Side-chain swaps in a minibinder against an IrrE N-terminal-like domain

The surface covered by this binder was mostly helical, with leucines and valines lying among polar and charged side chains. It belonged to an IrrE N-terminal-like domain-containing protein from Burkholderiales.

The target's sequence was: MMHAFRALPMKRAEIRVVAHNLRRSLGLEGRLWFPVLQLVEHAFPRLDKKYHFEVAEYDELGDSHGLTERDGDSVCIKIREDIYDRAYADEGRDRGTVAHEAGHYLLHARSPALHRHFGGELKSYEDPEWQAKAFQGELLVPKHLVVGMSAVDVTRECGVSYDAAEYQLKPYAAGK

The 64-residue minibinder started as: MPFFSDLSPEERDRRLENIMRWFEQGQITRFLAELFIRILIETGDEEQKERFRRALEEVKRRRR

Predicted complex (target, then binder):
Amino acid sequence: MMHAFRALPMKRAEIRVVAHNLRRSLGLEGRLWFPVLQLVEHAFPRLDKKYHFEVAEYDELGDSHGLTERDGDSVCIKIREDIYDRAYADEGRDRGTVAHEAGHYLLHARSPALHRHFGGELKSYEDPEWQAKAFQGELLVPKHLVVGMSAVDVTRECGVSYDAAEYQLKPYAAGK
Amino acid sequence: MPFFSDLSPEERDRRLENIMRWFEQGQITRFLAELFIRILIETGDEEQKERFRRALEEVKRRRR
């Protein structure tokens, strides 16, 4: 896990560029439903030989739903087994957890942390947890495709939780 | 699941151009640029794959 360190600054619009380019490169820019579990479990290992994906037992992760670990050049996304099972069954909240860890892999795991944060307020655009959550939303709820959709429609069509749909539509309605 | 079922060679080339531009402008990291190019290599035809491999090597060597 990479929280507690300052990340390279990235605002929401810059994170959207990353999510959009990922969708475009995979041929999915016109698809509402993004196969995020397939991405982390099957695509990333083919694209990065030092990347691994593991389904972890509850005893290993405890209260953590997932994490992204770096060991030298190797990176591993671990998803707790109950979360994995629900994401595999298309549950939106659990698919969000997987997207969150994909965000840590894509944005943080191959980049050095800039420096340890000491006591001051961490701006959101430097906060790795904020960035990963923004990436989760931008990847799973593509701004250009959800224009005019309700939170109920987004929940159904994008395969996210209702809370995640509301959360992501709010900045979109404000032009962000 | 198929990721690239009906992209034209022209669309793949445009995506490479965009990736290279974002990388040169500092909008994505070297790692992301390499990853996105590897996706294009996995799905391109044989002529495009060679062009994409050369672009990948350029990203590995280039300073931004």

All structures and binding effects were computed, and none was tested experimentally. Each candidate made several swaps in the incumbent, the best binder so far.

The first candidate, Phe3Tyr with Phe31Asn, was expected to weaken binding greatly. Binder Phe3 had rested against target Leu26, Leu28 and Gln38, and Phe31 against target Tyr105, Leu106 and Arg110. The altered binder could not be placed reliably. A small, polar asparagine may have been a poor cover for the second patch, but neither swap was tried alone. The starting design stayed.

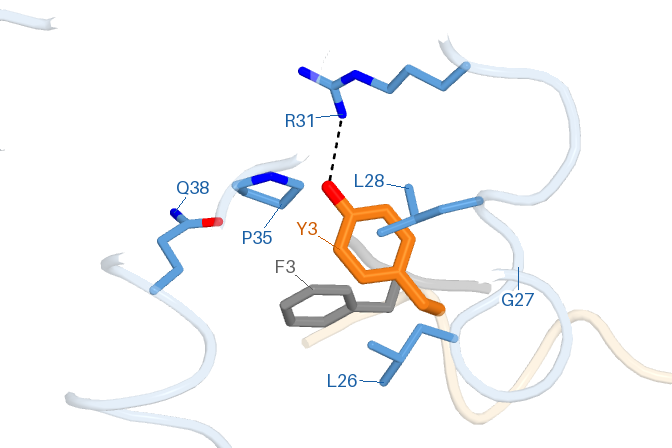
Phe3Tyr, with the old side chain gray, the new one orange, and target residues including Leu26, Leu28 and Gln38 blue. Dashes in these pictures mark polar contacts in a single prediction; only those that persist from model to model count as bonds in the text.

Modeling suggested that, upon Leu7Met and Arg15His, the binder gained a great deal of affinity. In its first helix, Arg15 had formed a salt bridge with target Glu29 but sat beside the likewise positive target Arg24. His15 nestled against target Asn21, Arg24 and Ser25, hydrogen bonding to the serine's side chain and backbone. In the binder's N-terminal loop, Met7 newly reached target Arg24 and Gly27. Reduced repulsion and added packing may both have helped, and this became the incumbent.

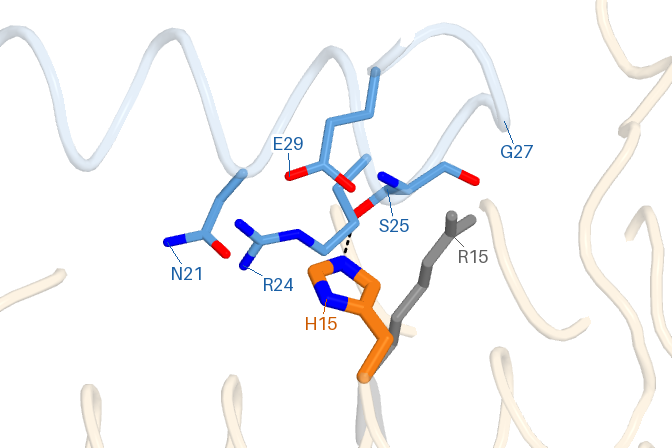
Arg15His beside target Asn21, Arg24, Ser25 and Glu29.

If Ser5Gly, Leu32Gln and Arg62Ala were made, binding was predicted to be better. Flexible Gly5 formed a main-chain hydrogen bond with target Leu26, which serine had only grazed. In the binder's second helix, Gln32 kept leucine's contact with target Val18 and traded packing against target Leu106 for a hydrogen bond to its backbone. Position 62 had no lasting contact either way, so the new bonds seemed the likelier cause. All three swaps were carried forward.

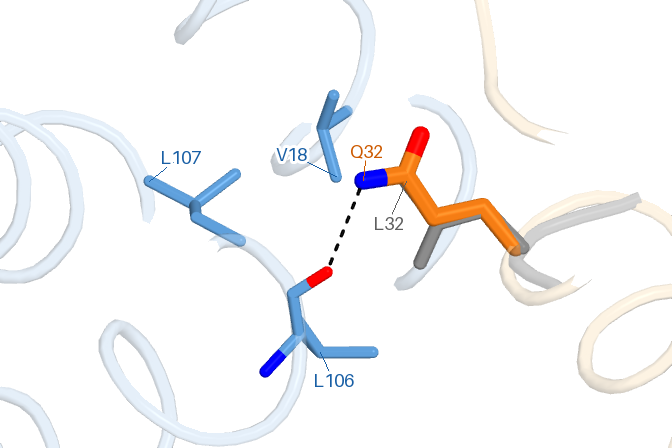
Leu32Gln beside target Val18, Leu106 and Leu107.

Introducing Ile28Met and Phe36Met left predicted affinity about the same. Binder loop residue 28 went from skimming target Val17 and Val18 to leaning on Asn21. Met36 kept phenylalanine's contacts with target Asn21, Leu22 and Ser25 and added Val18, suggesting that a flexible nonpolar chain could stand in for the ring. The incumbent remained.

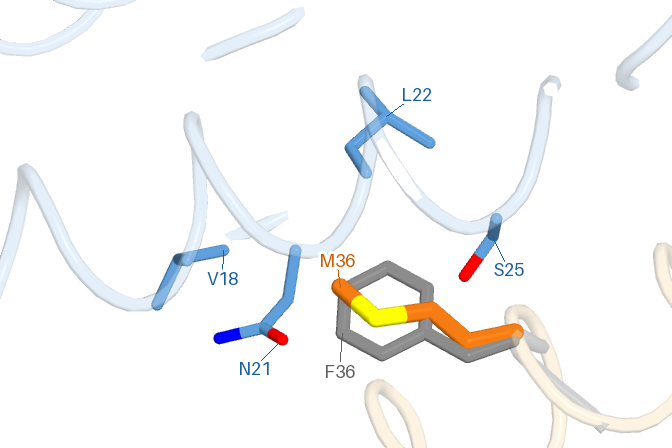
Phe36Met beside target Val18, Asn21, Leu22 and Ser25.

Arg14Lys, Asn18Asp and Arg38Leu together were expected to leave binding much as it was. Lys14 eased the crowding of positive charge near target Arg24, and Asp18 made a salt bridge with that arginine. Leu38 lay against target Leu47, as Arg38 had. An exposed salt bridge often gains little over contact with water, which may explain the flat result. The swaps were dropped.

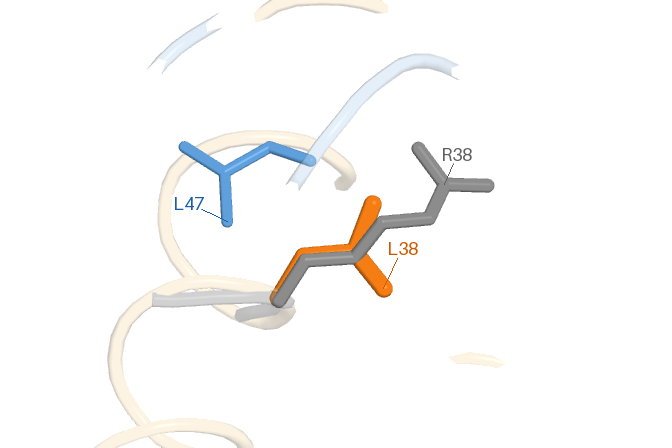
Arg38Leu beside target Leu47.

Modeling suggested that, upon Met1Arg, Phe31Trp and Phe36Trp, the binder lost much of its affinity. Arg1 gave up methionine's packing against target Ala43 and Arg46. Trp31 kept its predecessor's partners, while Trp36 reached target Val18 and Leu106 but left Ser25, and binder Leu35 lost target Phe44. Repulsion from target Arg46 or crowding by the larger rings could have been responsible. The incumbent held.

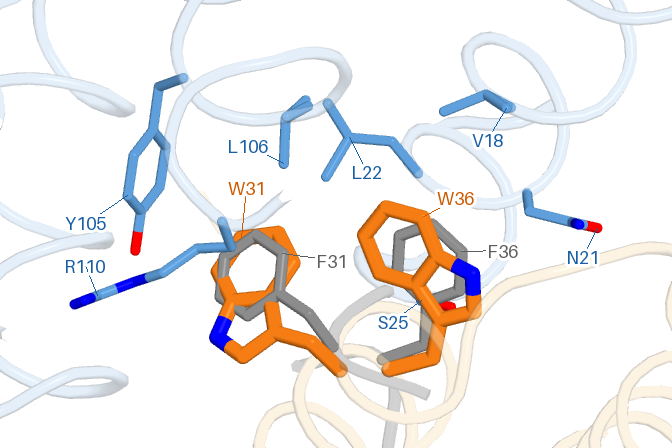
Phe36Trp and Phe31Trp among target Val18, Asn21, Leu22, Tyr105, Leu106 and Arg110.

With Met1Arg, Phe3Gln and Gln32Tyr in place, modeled binding was far poorer. Arg1 again lost methionine's contacts, and position 3 stayed marginal. Tyr32 kept the hydrogen bond to target Leu106, but its bulk may have shifted the helices, since binder His15, Trp22 and Phe31 lost contacts with the target's Ser25 backbone, Val17 and Tyr105, respectively. Arg1, shared by two large setbacks, was also suspect. The candidate was discarded.

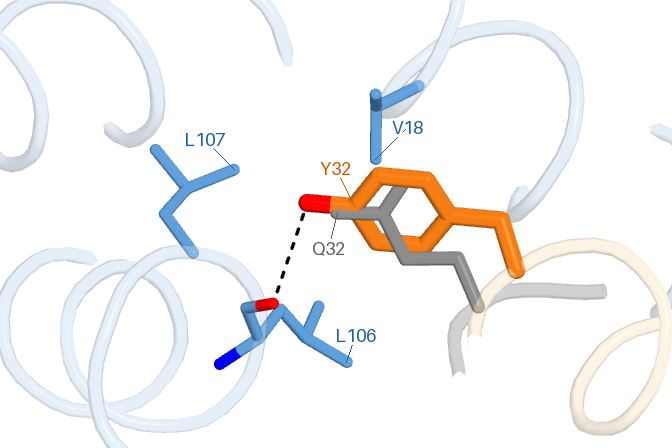
Gln32Tyr beside target Val18, Leu106 and Leu107.

Introducing Asp6Ser and Trp22Leu increased predicted affinity. Binder position 6 remained at the fringe of the interface. Leu22, in the first helix, kept tryptophan's contact with target Val17 and added Asn21, while binder His15 and Asn18 gained hydrogen bonds to target Arg24 and Asn21, respectively. The smaller leucine may have let the helix settle, though removing the aspartate could also have mattered. This became the incumbent.

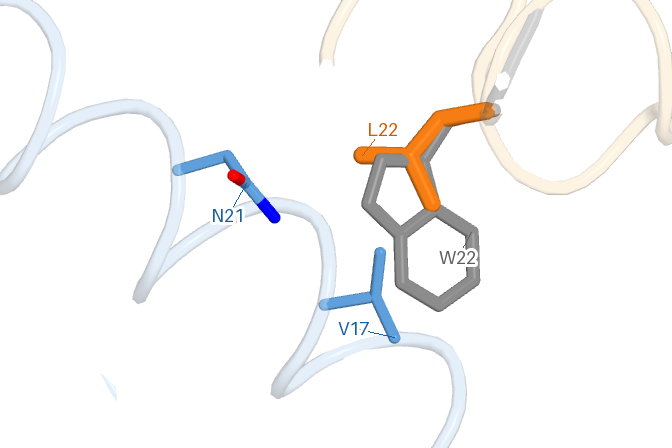
Trp22Leu beside target Val17 and Asn21.

Met1Leu, Met7Leu and Arg38Lys were expected to make little difference to binding. Leu1 still covered target Ala43, exchanging Leu47 for Arg46, and position 7 moved from target Ser25 to Gly27. Lys38 stayed against target Leu47 and hydrogen bonded to its backbone. These conservative swaps apparently did equivalent work and were not kept.

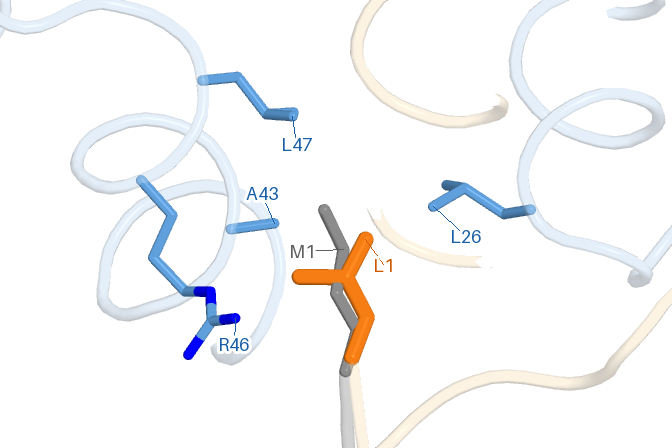
Met1Leu beside target Leu26, Ala43, Arg46 and Leu47.

Modeling suggested that, upon Phe3Trp and His15Gln, the binder retained its affinity. Trp3 reproduced phenylalanine's contacts with target Arg31, Gln38 and His42. Gln15 packed less widely than histidine but hydrogen bonded to target Asn21, Arg24 and Ser25, consistent with a site suited to neutral polar side chains. The incumbent stayed.

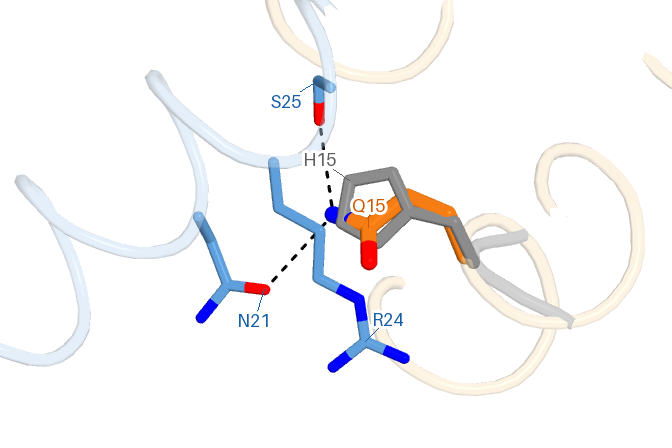
His15Gln beside target Asn21, Arg24 and Ser25.

If Met1Trp and Phe31Tyr were made, binding was predicted to be comparable. Trp1 added target Leu26 and Arg46 to methionine's contacts. Tyr31, with its extra hydroxyl, hydrogen bonded to target Asp48 and Tyr105 but left Leu106, and binder Leu35 lost target Phe44. Gains and losses may have canceled, and neither swap was adopted.

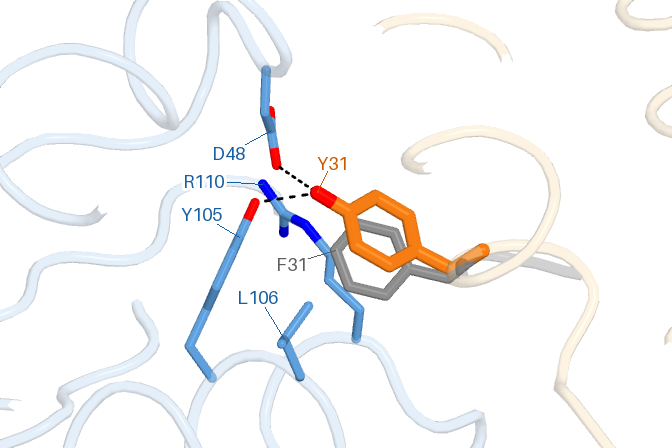
Phe31Tyr beside target Asp48, Tyr105, Leu106 and Arg110.

Introducing Phe4His, Phe31Leu and Phe36Met left computed affinity essentially unchanged. His4 surrendered phenylalanine's broad seat on target Leu26, Pro35, Gln38, Leu39 and Ala43, but binder Phe3 moved onto much of it, perhaps compensating. Leu31 held only target Tyr105, while Met36 added target Val18 and Ser25. The incumbent remained.

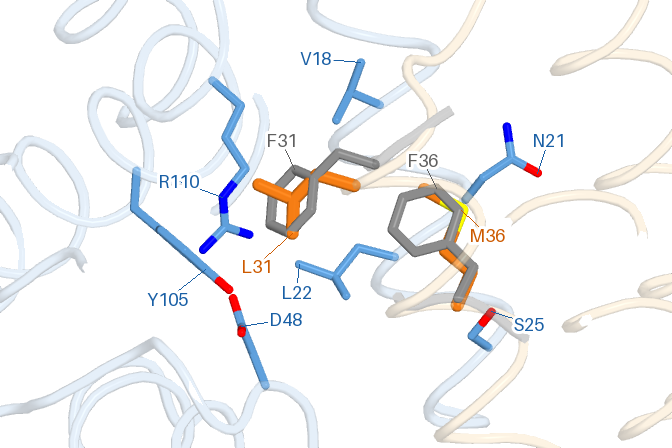
Phe36Met and Phe31Leu among target Val18, Asn21, Leu22, Ser25 and Tyr105.

Phe3Gln with Arg38Trp was expected to leave binding roughly as it stood. Gln3 lost target Arg31, Gln38 and His42, and Trp38 only brushed target Leu47. Binder Pro2 picked up target His42 and Ala43, so the loop may again have compensated. The swaps were not kept, but they hinted that Phe3Gln had not driven the earlier setback.

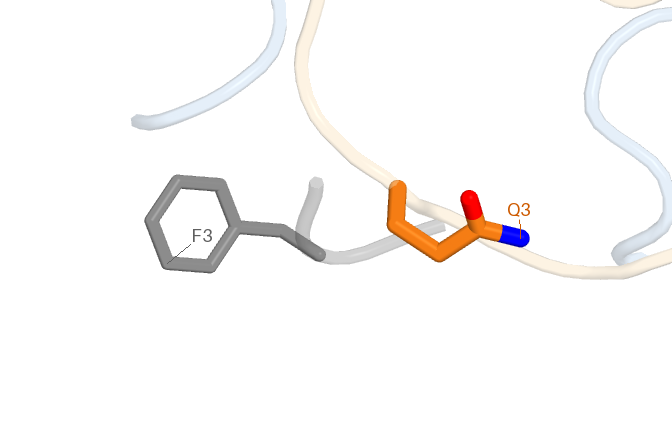
Phe3Gln, with the old binder laid onto the new pose and no target residue near enough to draw.

Modeling suggested that, upon Arg14Lys and Phe36Leu, the binder kept about the same affinity. Lys14, like the arginine it replaced, scarcely reached target Arg24. Leu36 preserved the packing against target Asn21 and Leu22 and added a backbone hydrogen bond with Ser25, further evidence that the ring was dispensable. The incumbent was retained.

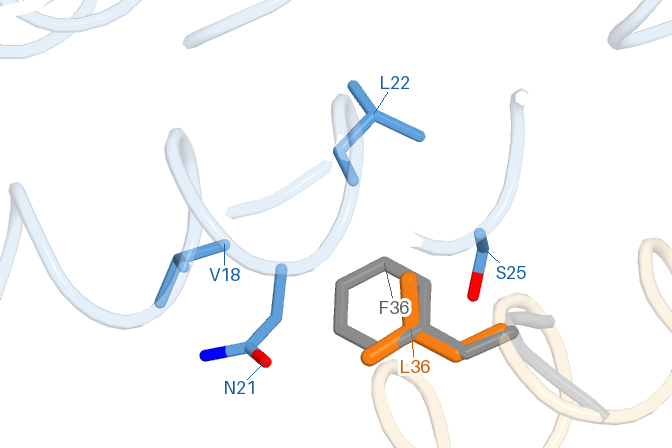
Phe36Leu beside target Val18, Asn21, Leu22 and Ser25.

If Ile28Lys and Glu42Ile were made, binding was predicted to be poorer. Binder position 28 touched the target only lightly before and after. In the second helix, Glu42 had formed a salt bridge with target Arg46, whereas Ile42 lay against target Leu47. Losing that charge pair was a plausible cause, although the added lysine could not be excluded. Both swaps were dropped.

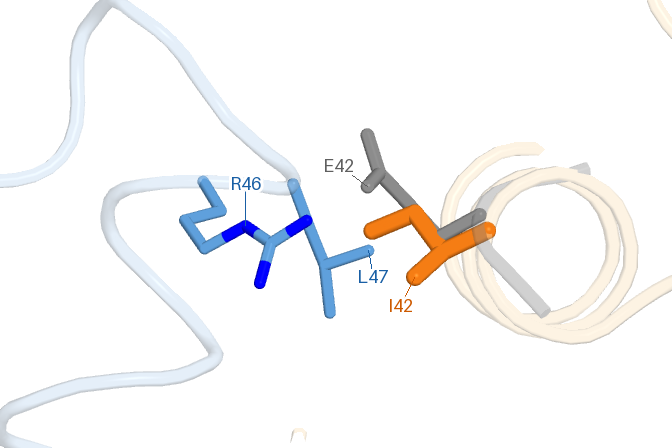
Glu42Ile beside target Arg46 and Leu47.

Introducing Met7Leu, Asn18Gly and Phe36Tyr left predicted affinity about level. Position 7 shifted from target Ser25 to Gly27, and Gly18 lost the hydrogen bond to target Asn21. Tyr36 kept phenylalanine's packing, added target Ser25 and bonded to the backbone of target Val18, possibly offsetting that loss. The incumbent stayed.

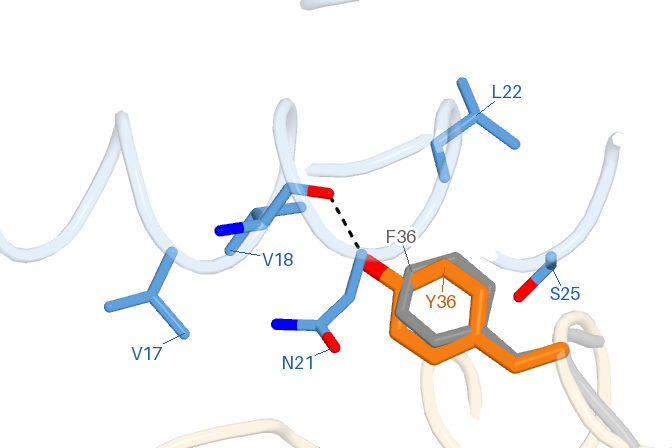
Phe36Tyr beside target Val18, Asn21, Leu22 and Ser25.

The best design overall was the eighth candidate, which carried Ser5Gly, Asp6Ser, Leu7Met, Arg15His, Trp22Leu, Leu32Gln and Arg62Ala. It was predicted to bind far better than the start, with a confidently modeled interface.

Its sequence was: MPFFGSMSPEERDRHLENIMRLFEQGQITRFQAELFIRILIETGDEEQKERFRRALEEVKRARR

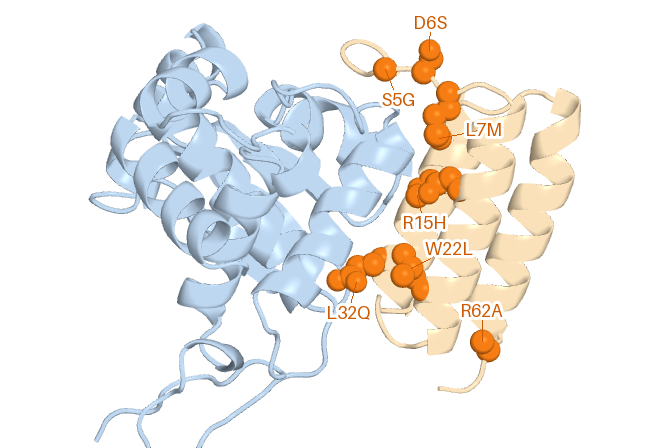
The whole final complex, with the target pale blue, the binder pale orange and the changed side chains as orange spheres.

The predictions favored nonpolar packing edged with hydrogen bonds, though grouped swaps left each position's preference an inference. In the binder's N-terminal loop, that meant a hydrophobic residue at 1, a phenylalanine at 3 or 4 near target Leu26 and Leu39, glycine at 5, and methionine or leucine at 7. The first helix did best with histidine or glutamine at 15, facing target Arg24 and Ser25, and with leucine at 22.

Along the binder's second helix, the favored designs had phenylalanine, tyrosine or leucine at 31, and glutamine at 32 to bond with the backbone of target Leu106. Position 36 accepted phenylalanine, methionine, leucine or tyrosine. Binder Leu35 and Ile39, never varied, covered target Leu47 alongside a tolerant position 38, and Glu42 paired with target Arg46. The predictions argued against arginine at 1 or 15, near the target's own arginines, and against losing Glu42 while adding Lys28. Asparagine at 31, tyrosine at 3 or 32, and paired tryptophans at 31 and 36 also warranted caution, having appeared only in candidates predicted to bind far worse.